The site on this Lrp/AsnC family transcriptional regulator from Actinomycetes poses a mixed chemical problem. Greasy side chains lie among threonine hydroxyls, charged groups and exposed backbone, spread over a helix, a strand and the loops at either end of that strand. A binder has to cover the nonpolar patches without leaving the polar groups short of partners.

Target sequence: MDEIDQTIVNLLRTDGRTSYAELARRVGLTAPSVQDRVTKLEKNGIITGYKAVVDSETIGLGITALIGIIPDNSADHLDICERLRAIPQIESCYFLAGVECYQLKVRVPKMGDLETLIHRVGAIPGVAQTRTTITLSTKWEDRPQPVPPEQAGP

Starting binder, an 89-residue minibinder: MSLVDELVEISKEMADLLEDDDDAENLYEFHRKDNIMVKLFNSMSDEELEEAVERVKELSKDNKEMRQILYMLLVQRYERRLRKKKRRR

Predicted starting complex, target first:
């Protein structure tokens, strides 16, 4: 990925609706040349998709919480992960080093929905305990980091 | 002053601090008071906790910041209940 591709990725990650004409103007190429580069970035899996970013409270998901999962000695971590994957209220799932094996970010409409979700997660075989923290505010989230300067391989 | 009264009062103080959560002194004081609230919570009987939750719930009807404090209490109560159930097995 060359510097032009890095610039295109940075621009699209900041505003996914940036047109080929605007990208071309910003990097000093023609629109067809930029389109070819973007198509290759998509085919190679460097750009994996485009999504609208929404205000969760406005769409009715007013409660954000973090759930840590503490496994018991018999836990099958892959089975736990697959069961968590089936729960759409879980927006992120991170496998952790330490006492908690997974950290989840969840969003739900109301407090009763959170209680139901905590129960569902806690009922998964191998889950000994959950630790849930209500977020008070989101200071920032998913802020795009510039593509690091190109280095050796892959 | 009862544990219920103490928890309700510290809840009000914490809610006031959330009105400006970009202020460094407010964030520091919020976490200091949160530590006190946890100690009060852990010292309360189930009956005292239910009374405190009901009083905070009433205060939260017209106050967004009190509602955030209510949510903190509800999660802690629910996880306290879950820990008791798992230990009985």
């Amino acid at each position: 990925m060359d510097e032009i591709d890095q610039t295109i990725v940075n621009l699209l990650r900041t505003d996914g609706r940036t047109s080929y004409a605007e990208l071309a103007r910003r990097v000093g190429l023609t629109a067809p040349s930029v389109q070819d580069r973007v198509t290759k970035l998509e085919k190679n899996g460097i750009i994996t998709g485009y999504k609208a970013v929404v205000d969760s409270e406005t769409i009715g998901l007013g409660i954000t919480a973090l759930i840590g999962i503490i496994p018991d000695n018999s836990a099958d971590h892959l089975d736990i992960c697959e069961r968590l994957r089936a729960i759409p209220q879980i927006e992120s799932c991170y496998f952790l080093a330490g006492v908690e094996c997974y950290q989840l970010k969840v969003r739900v409409p109301k407090m009763g929905d959170l209680e139901t979700l905590i129960h569902r997660v806690g009922a998964i075989p191998g889950v000994a305990q959950t630790r849930t923290t209500i977020t008070l505010s989101t200071k920032w989230e998913d802020r795009p980091q510039p593509v690091p300067p190109e280095q050796a391989g892959p | 002053m009862s544990l219920v009264d103490e928890l309700v009062e510290i809840s009000k103080e914490m809610a006031d601090l959330l009105e400006d959560d970009d202020d460094a002194e407010n964030l520091y004081e919020f976490h200091r008071k949160d530590n006190i609230m946890v100690k009060l919570f852990n010292s309360m009987s189930d009956e005292e906790l239910e009374e405190a939750v009901e009083r905070v719930k009433e205060l939260s009807k017209d106050n967004k910041e009190m509602r955030q404090i209510l949510y903190m209490l509800l999660v802690q109560r629910y996880e306290r209940r879950l820990r008791k159930k798992k230990r009985r097995r």

All structures and outcomes described here are computed predictions, and none comes from an experiment.

The starting binder works mainly through its fourth helix. Its Tyr71, Leu74, Val75 and Tyr78 cover a patch that includes the target's Met111, Ile118 and Ile134, while its Gln68, Glu79 and Lys86 make hydrogen bonds. From elsewhere in the binder, Leu18 and Phe30 rest against target Leu136, and Asp21 and Asp22 pair with target Lys139.

Each variant is made from the best design so far, called the reference, and compared with it. Mutations are always in the binder, and residues numbered above 100 always belong to the target.

## Variant 1: Y71N/E79D

Shortening two side chains on the fourth helix with Y71N/E79D makes the modelled interaction stronger. Asn71 still touches Met111 and Ile134, though it no longer reaches the target's Ile63. Asp79 keeps the glutamate's hydrogen bonds to Thr130 and Thr132, including one to the Thr132 backbone, and now also packs against Thr130.

Nearby, binder Met72 gains Ile134 and Tyr78 gains Met111, while Val75 loses Met111 and Asp21 gives up its hydrogen bonds. Shorter side chains may let the helix seat more comfortably, but neither mutation can be credited alone. This variant becomes the reference.

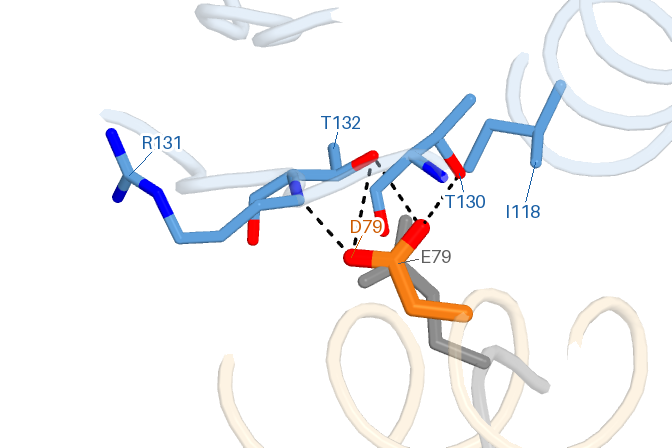
E79D beside target Ile118, Thr130, Arg131 and Thr132, with the old side chain in gray, the new one in orange and target residues in blue. Each close-up shows one of several predicted models, with close polar atoms joined by dashes; the text counts only contacts that most of the models share.

## Variant 2: D21E/V38R

With D21E/V38R, the modelled interaction gets stronger. Asp21, in a binder loop, has only a salt bridge to Lys139 in the reference. Glu21 keeps it and restores a hydrogen bond to Ser137, plausibly because the extra methylene helps the carboxylate reach both. Position 38, on the second helix, has no lasting target contact as valine or arginine, so any contribution from it is probably indirect. Both mutations are carried forward.

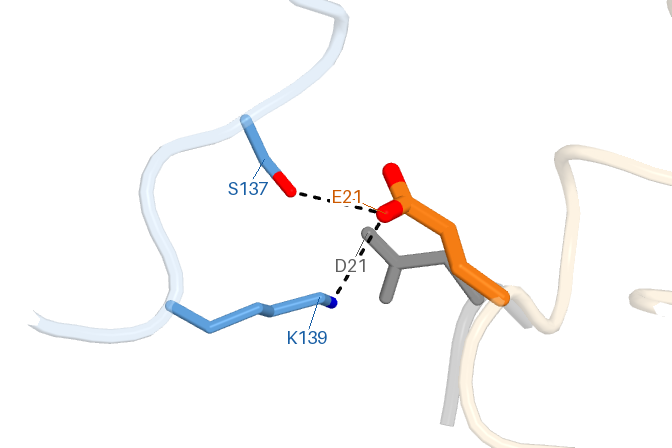
D21E with target Ser137 and Lys139.

## Variant 3: Y78A/D79E

Y78A/D79E leaves the modelled interaction about as strong as before. Removing the tyrosine costs its contacts with Met111 and Ile118. Ala78 still touches Glu115, and its backbone forms a hydrogen bond with His119. Glu79 engages the same strand residues as Asp79, although binder Leu82 and Arg83 lose touch with Thr130 and Gln129.

The ring at 78 appears dispensable here, and either acid can serve the threonines, unless the two changes offset each other. The reference stays as it is.

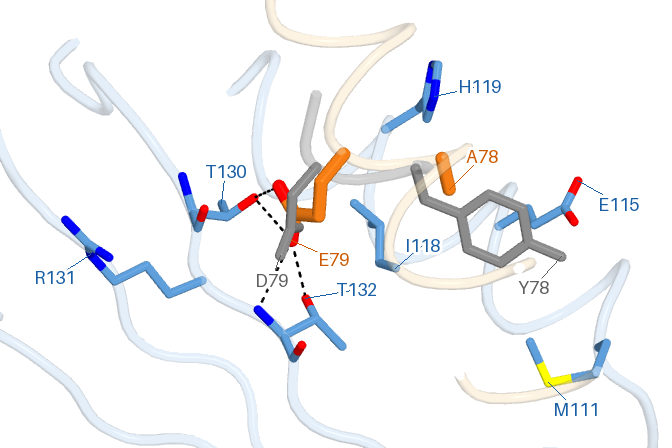
D79E and Y78A among target Met111, Glu115, Ile118, His119, Thr130, Arg131 and Thr132.

## Variant 4: L18Y/E21K/D79L/R83K

The modelled interaction becomes far weaker with L18Y/E21K/D79L/R83K. The binder has no reliable placement, so only the old contacts can guide an explanation. Lys21 puts a positive charge where an acid paired with Lys139, and the leucine side chain at 79 cannot hydrogen bond to Thr130 or Thr132. These look more damaging than replacing Leu18, which only grazes Leu136, or Arg83, which lies against Gln129, but the four effects cannot be separated. None is kept.

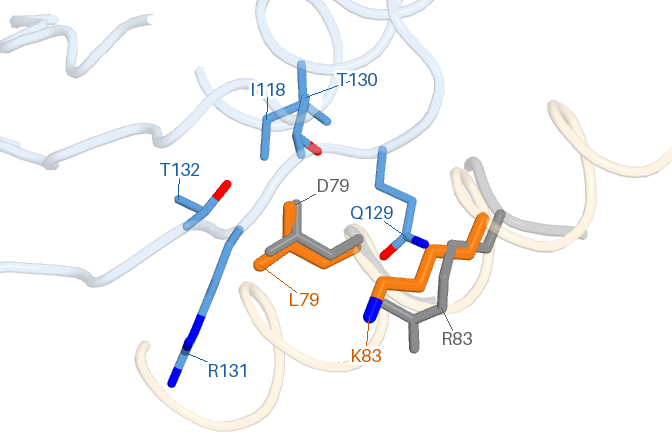
D79L and R83K laid onto the earlier design's pose, with target Ile118, Gln129, Thr130, Arg131 and Thr132.

## Variant 5: Q68Y/K86F

Q68Y/K86F puts an aromatic ring near each end of the fourth helix's contact surface, and the modelled interaction weakens sharply. No dependable pose emerges. In the reference, Gln68 hydrogen bonds to the backbone of Leu136, and Lys86 to that of Gly122 and Val127. Phenylalanine has no side-chain donor, and tyrosine holds its hydroxyl much farther out than glutamine holds its amide. Lost backbone bonds or added bulk could be responsible, and the variant is dropped.

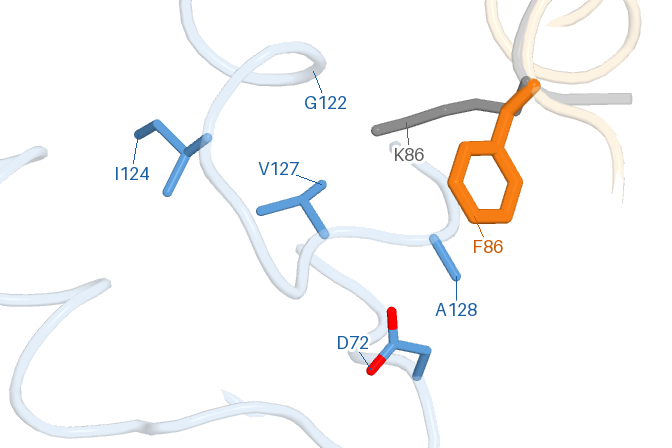
K86F laid onto the earlier design's pose, near target Asp72, Gly122, Ile124, Val127 and Ala128.

## Variant 6: Y78K/K86Q

Under Y78K/K86Q, the modelled interaction is much weaker. The binder's position is too uncertain to assign new contacts. Since alanine is tolerated at 78 in variant 3, losing the ring is an unlikely explanation by itself; a charged amine beside Met111 and Ile118 may be the greater problem. Gln86 can still donate hydrogen bonds, but may not present them as the target loop requires. The reference is unchanged.

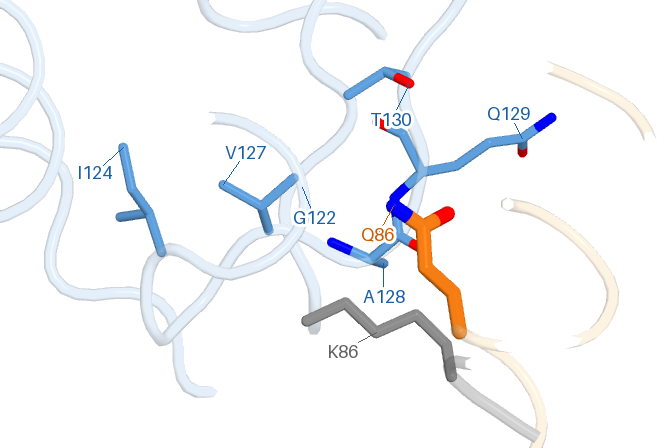
K86Q with target Gly122, Ile124, Val127, Ala128, Gln129 and Thr130.

## Variant 7: N71Y/D79E

Restoring two starting residues with N71Y/D79E makes the modelled interaction far weaker. The model finds no convincing arrangement in place of Asn71 on Met111 and Ile134 and Asp79 on the threonines. Glu79 is tolerated in variant 3, which casts suspicion on Tyr71, or on Glu79 when Tyr78 is still present. Yet the starting design docks with all three, so the contacts do not explain the size of the loss. Asn71 and Asp79 stay.

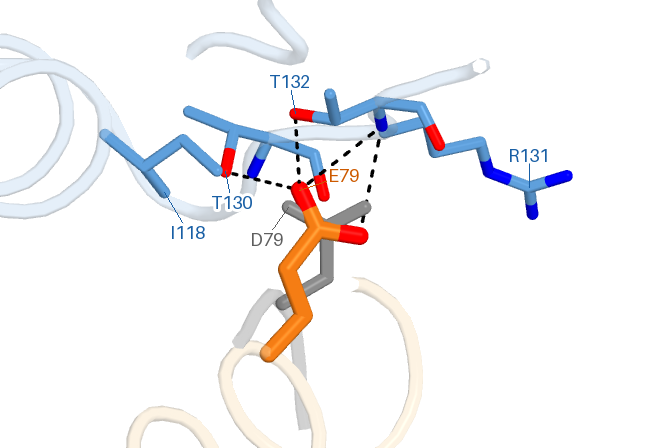
D79E against target Ile118, Thr130, Arg131 and Thr132.

## Variant 8: R81E/L82V

R81E/L82V strengthens the modelled interaction. Arg81 has a salt bridge with Glu115, whereas Glu81 sits near that same negative charge and hydrogen bonds to His119. Leu82 touches Gly122 and Thr130, while the shorter, branched Val82 lies along the target helix against Ile118, His119 and Gly122.

Binder Gln68 also gains packing on Leu136, and Lys86 a bond to the Ile124 backbone, while Met72 loses Leu136 and Tyr78 loses its bond to Met111. A better fit to the helix may outweigh the less favorable charge pairing, so a salt bridge need not be preserved for its own sake. This is the new reference.

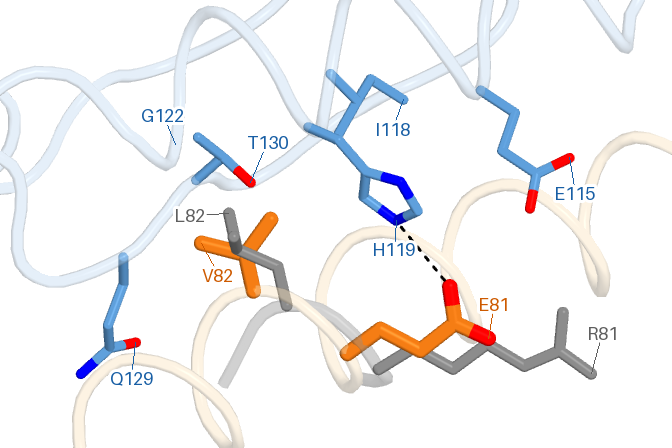
L82V and R81E with target Glu115, Ile118, His119, Gly122, Gln129 and Thr130.

## Variant 9: K39A/M72Q/V75A/K86N

A stronger modelled interaction follows from K39A/M72Q/V75A/K86N. Where Met72 simply packs against Ile134, Gln72 hydrogen bonds to the backbone of Thr132 and Ile134. An amide suits an exposed strand edge because it can both donate and accept. Ala75, though smaller than valine, touches Ile134 as well as Thr132. Position 39 makes no lasting contact either way.

Asn86 keeps the backbone bonds to Gly122 and Val127 but gives up lysine's bond to Ile124 and its packing on Val127 and Ala128. The binder's terminal Arg89 now bonds to the backbone of Ala123 and Ile124, perhaps using room the lysine has vacated, and Leu18 settles against Leu136. All four mutations enter the reference, with their separate shares unknown.

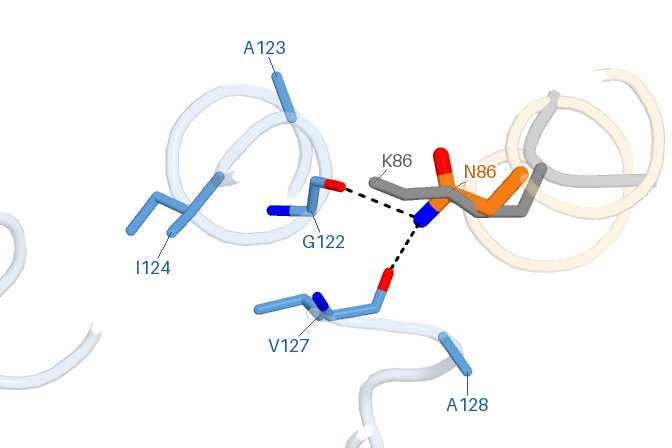
K86N beside target Gly122, Ala123, Ile124, Val127 and Ala128.

## Variant 10: Q68L/Y78A

The modelled interaction hardly changes with Q68L/Y78A. Leu68 still packs against Leu136 but cannot bond to its backbone, and Ala78 keeps Ile118 while losing Glu115. Binder Arg77 forms a salt bridge with Glu115, Asn86 touches Ala128, and Glu81 loses both its unfavorable approach to Glu115 and its bond to His119. Gains and losses may cancel, but neither the amide at 68 nor the ring at 78 looks essential. The reference stands.

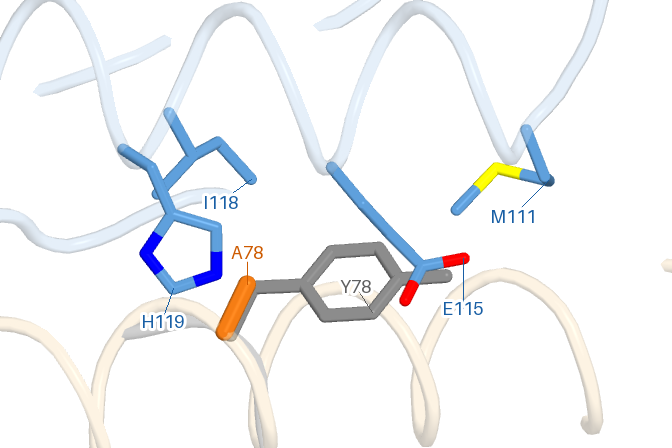
Y78A with target Met111, Glu115, Ile118 and His119.

## Variant 11: Y78H/R89M

Y78H/R89M gives a weaker modelled interaction. His78 packs against Glu115 and Ile118 just as tyrosine does. Met89, however, makes no sustained contact, where Arg89 bonds to the backbone of Ala123, Ile124 and Val127. Binder Leu74 also loses Met111, and Glu81 moves away from Glu115. Losing the guanidinium group, which can donate to several carbonyls at once, is the likelier cause, although histidine may contribute. The variant is set aside.

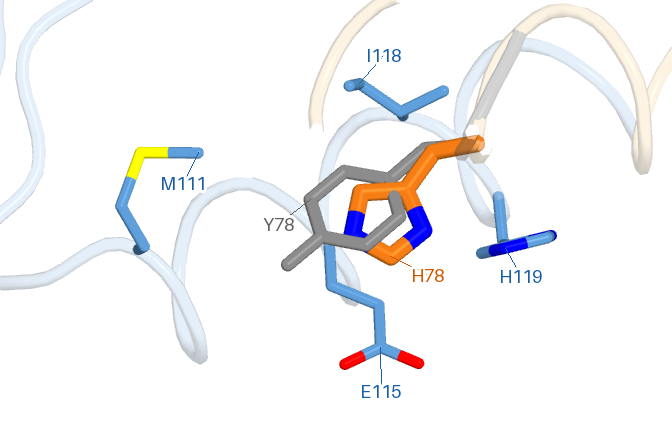
Y78H with target Met111, Glu115, Ile118 and His119.

## Variant 12: D34N/N86K

With D34N/N86K, the modelled interaction weakens. Position 34, on the second helix, stays clear of the target before and after. Lys86 keeps asparagine's bonds to Gly122 and Val127 and adds packing on Ala128, but Arg89 loses its bonds to Ala123 and Ile124, and Leu74 loses Met111. The longer, positive lysine may crowd or repel the arginine. Neither mutation is adopted.

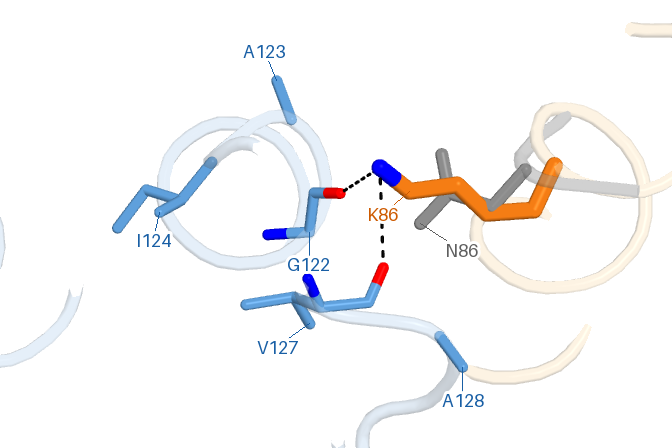
N86K beside target Gly122, Ala123, Ile124, Val127 and Ala128.

## Variant 13: S45T/N86K

The modelled interaction also gets weaker with S45T/N86K. Residue 45 lies in a binder loop and does not engage the target in either form. Lys86 bonds to the backbone of Gly122, Ile124 and Val127 and touches Ala128, while Arg89 loses its hold on the loop altogether. Seeing Arg89 suffer alongside two different companion mutations supports the inference that it competes with Lys86 for this backbone. The reference keeps Ser45 and Asn86.

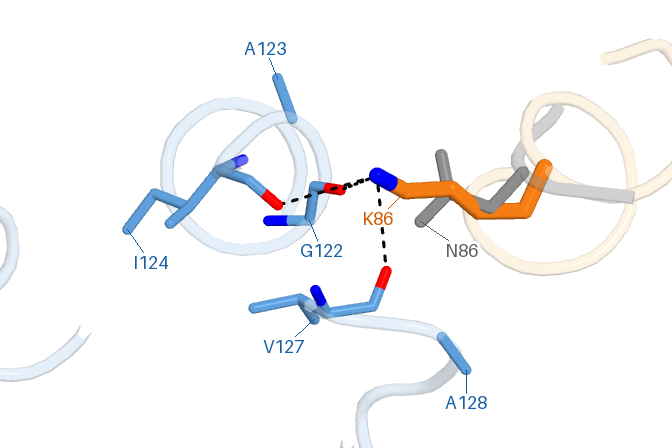
N86K in this variant, with target Gly122, Ala123, Ile124, Val127 and Ala128.

## Variant 14: F41M/R87A

F41M/R87A weakens the modelled interaction. Neither position, on the second and fourth helices respectively, has a lasting target contact before or after. Elsewhere, Leu18 loses Leu136 and Arg89 loses its bond to Ile124, while Asn86 gains Ala128. A change in the binder's own packing or helix stability is possible, but the contacts give no direct explanation. The mutations are not kept.

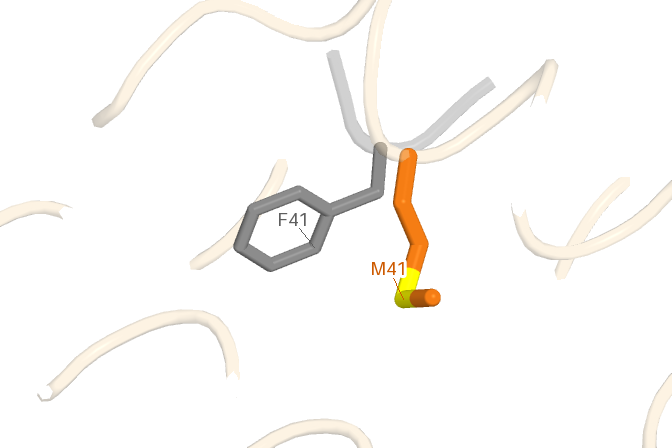
F41M, with no target residue close enough to be drawn.

## Variant 15: Q68L/Y78W/E81F/V82F

The hydrophobic set Q68L/Y78W/E81F/V82F leaves the modelled interaction far weaker. Trp78 spreads over Met111, Leu114, Glu115 and Ile118, and Phe82 trades Gly122 for Glu115 while keeping Ile118 and His119. Phe81 loses glutamate's hold on His119 and finds no replacement, and Leu68 retains only its packing on Leu136.

The whole binder shifts, costing Asn86 its bonds to Gly122 and Val127 and Arg89 its bond to Ala123. Since Leu68 is tolerated in variant 10, the large rings are the more likely cause, perhaps by levering the helix away from the target loop. The reference remains in place.

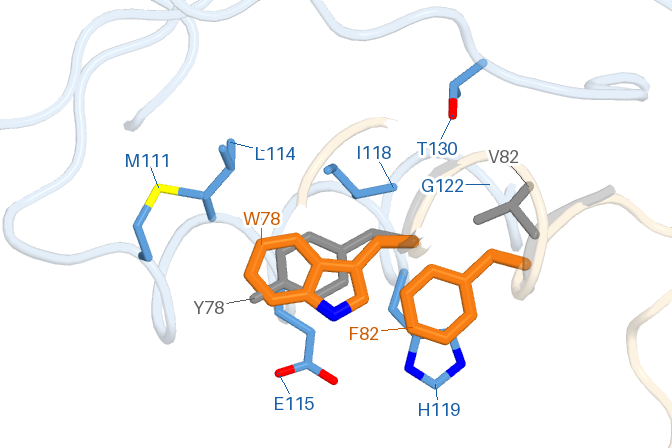
Y78W and V82F with target Met111, Leu114, Glu115, Ile118, His119, Gly122 and Thr130.

## The resulting design

The best design overall is variant 9, which carries D21E/V38R/K39A/Y71N/M72Q/V75A/E79D/R81E/L82V/K86N. Its modelled interaction is far stronger than that of the starting binder, and its interface is predicted with confidence.

Final sequence: MSLVDELVEISKEMADLLEDEDDAENLYEFHRKDNIMRALFNSMSDEELEEAVERVKELSKDNKEMRQILNQLLAQRYDREVRKKNRRR

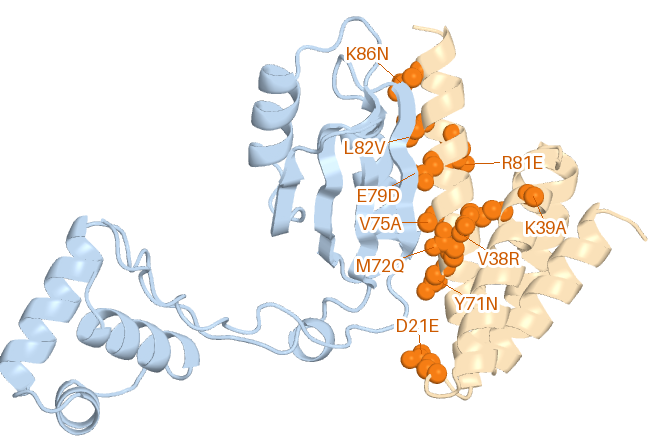
The whole final complex, with the target in pale blue, the binder in pale orange and the side chains that differ from the start as orange spheres.

## What this target wants

The predictions favor a helix that lies close to the target and supplies partners for its exposed polar groups, though every preference is inferred from mutations made in combination. Along the target strand, they favor an acid at binder position 79 for Thr130 and Thr132, aspartate in the best design, and glutamine at 72 for the backbone of Thr132 and Ile134. At the end of the target helix, they favor a short amide at 86 together with arginine at 89 for the backbone from Gly122 to Val127. Glutamate at 21 suits Ser137 and Lys139.

The nonpolar surface appears best covered by modest side chains: Asn71 and Leu74 by Met111, Ala75 by Ile134, and Val82 by Ile118 and Gly122, with Glu81 alongside reaching His119. Leu18, Phe30 and Gln68 meet Leu136. There is some latitude at 68, which tolerates leucine, and at 78, which tolerates alanine.

The predictions argue against combinations that crowd large rings along the fourth helix, remove the acids at 21 and 79, or put lysine at 78. They also disfavor replacing Arg89, or making it share the target loop with a lysine at 86.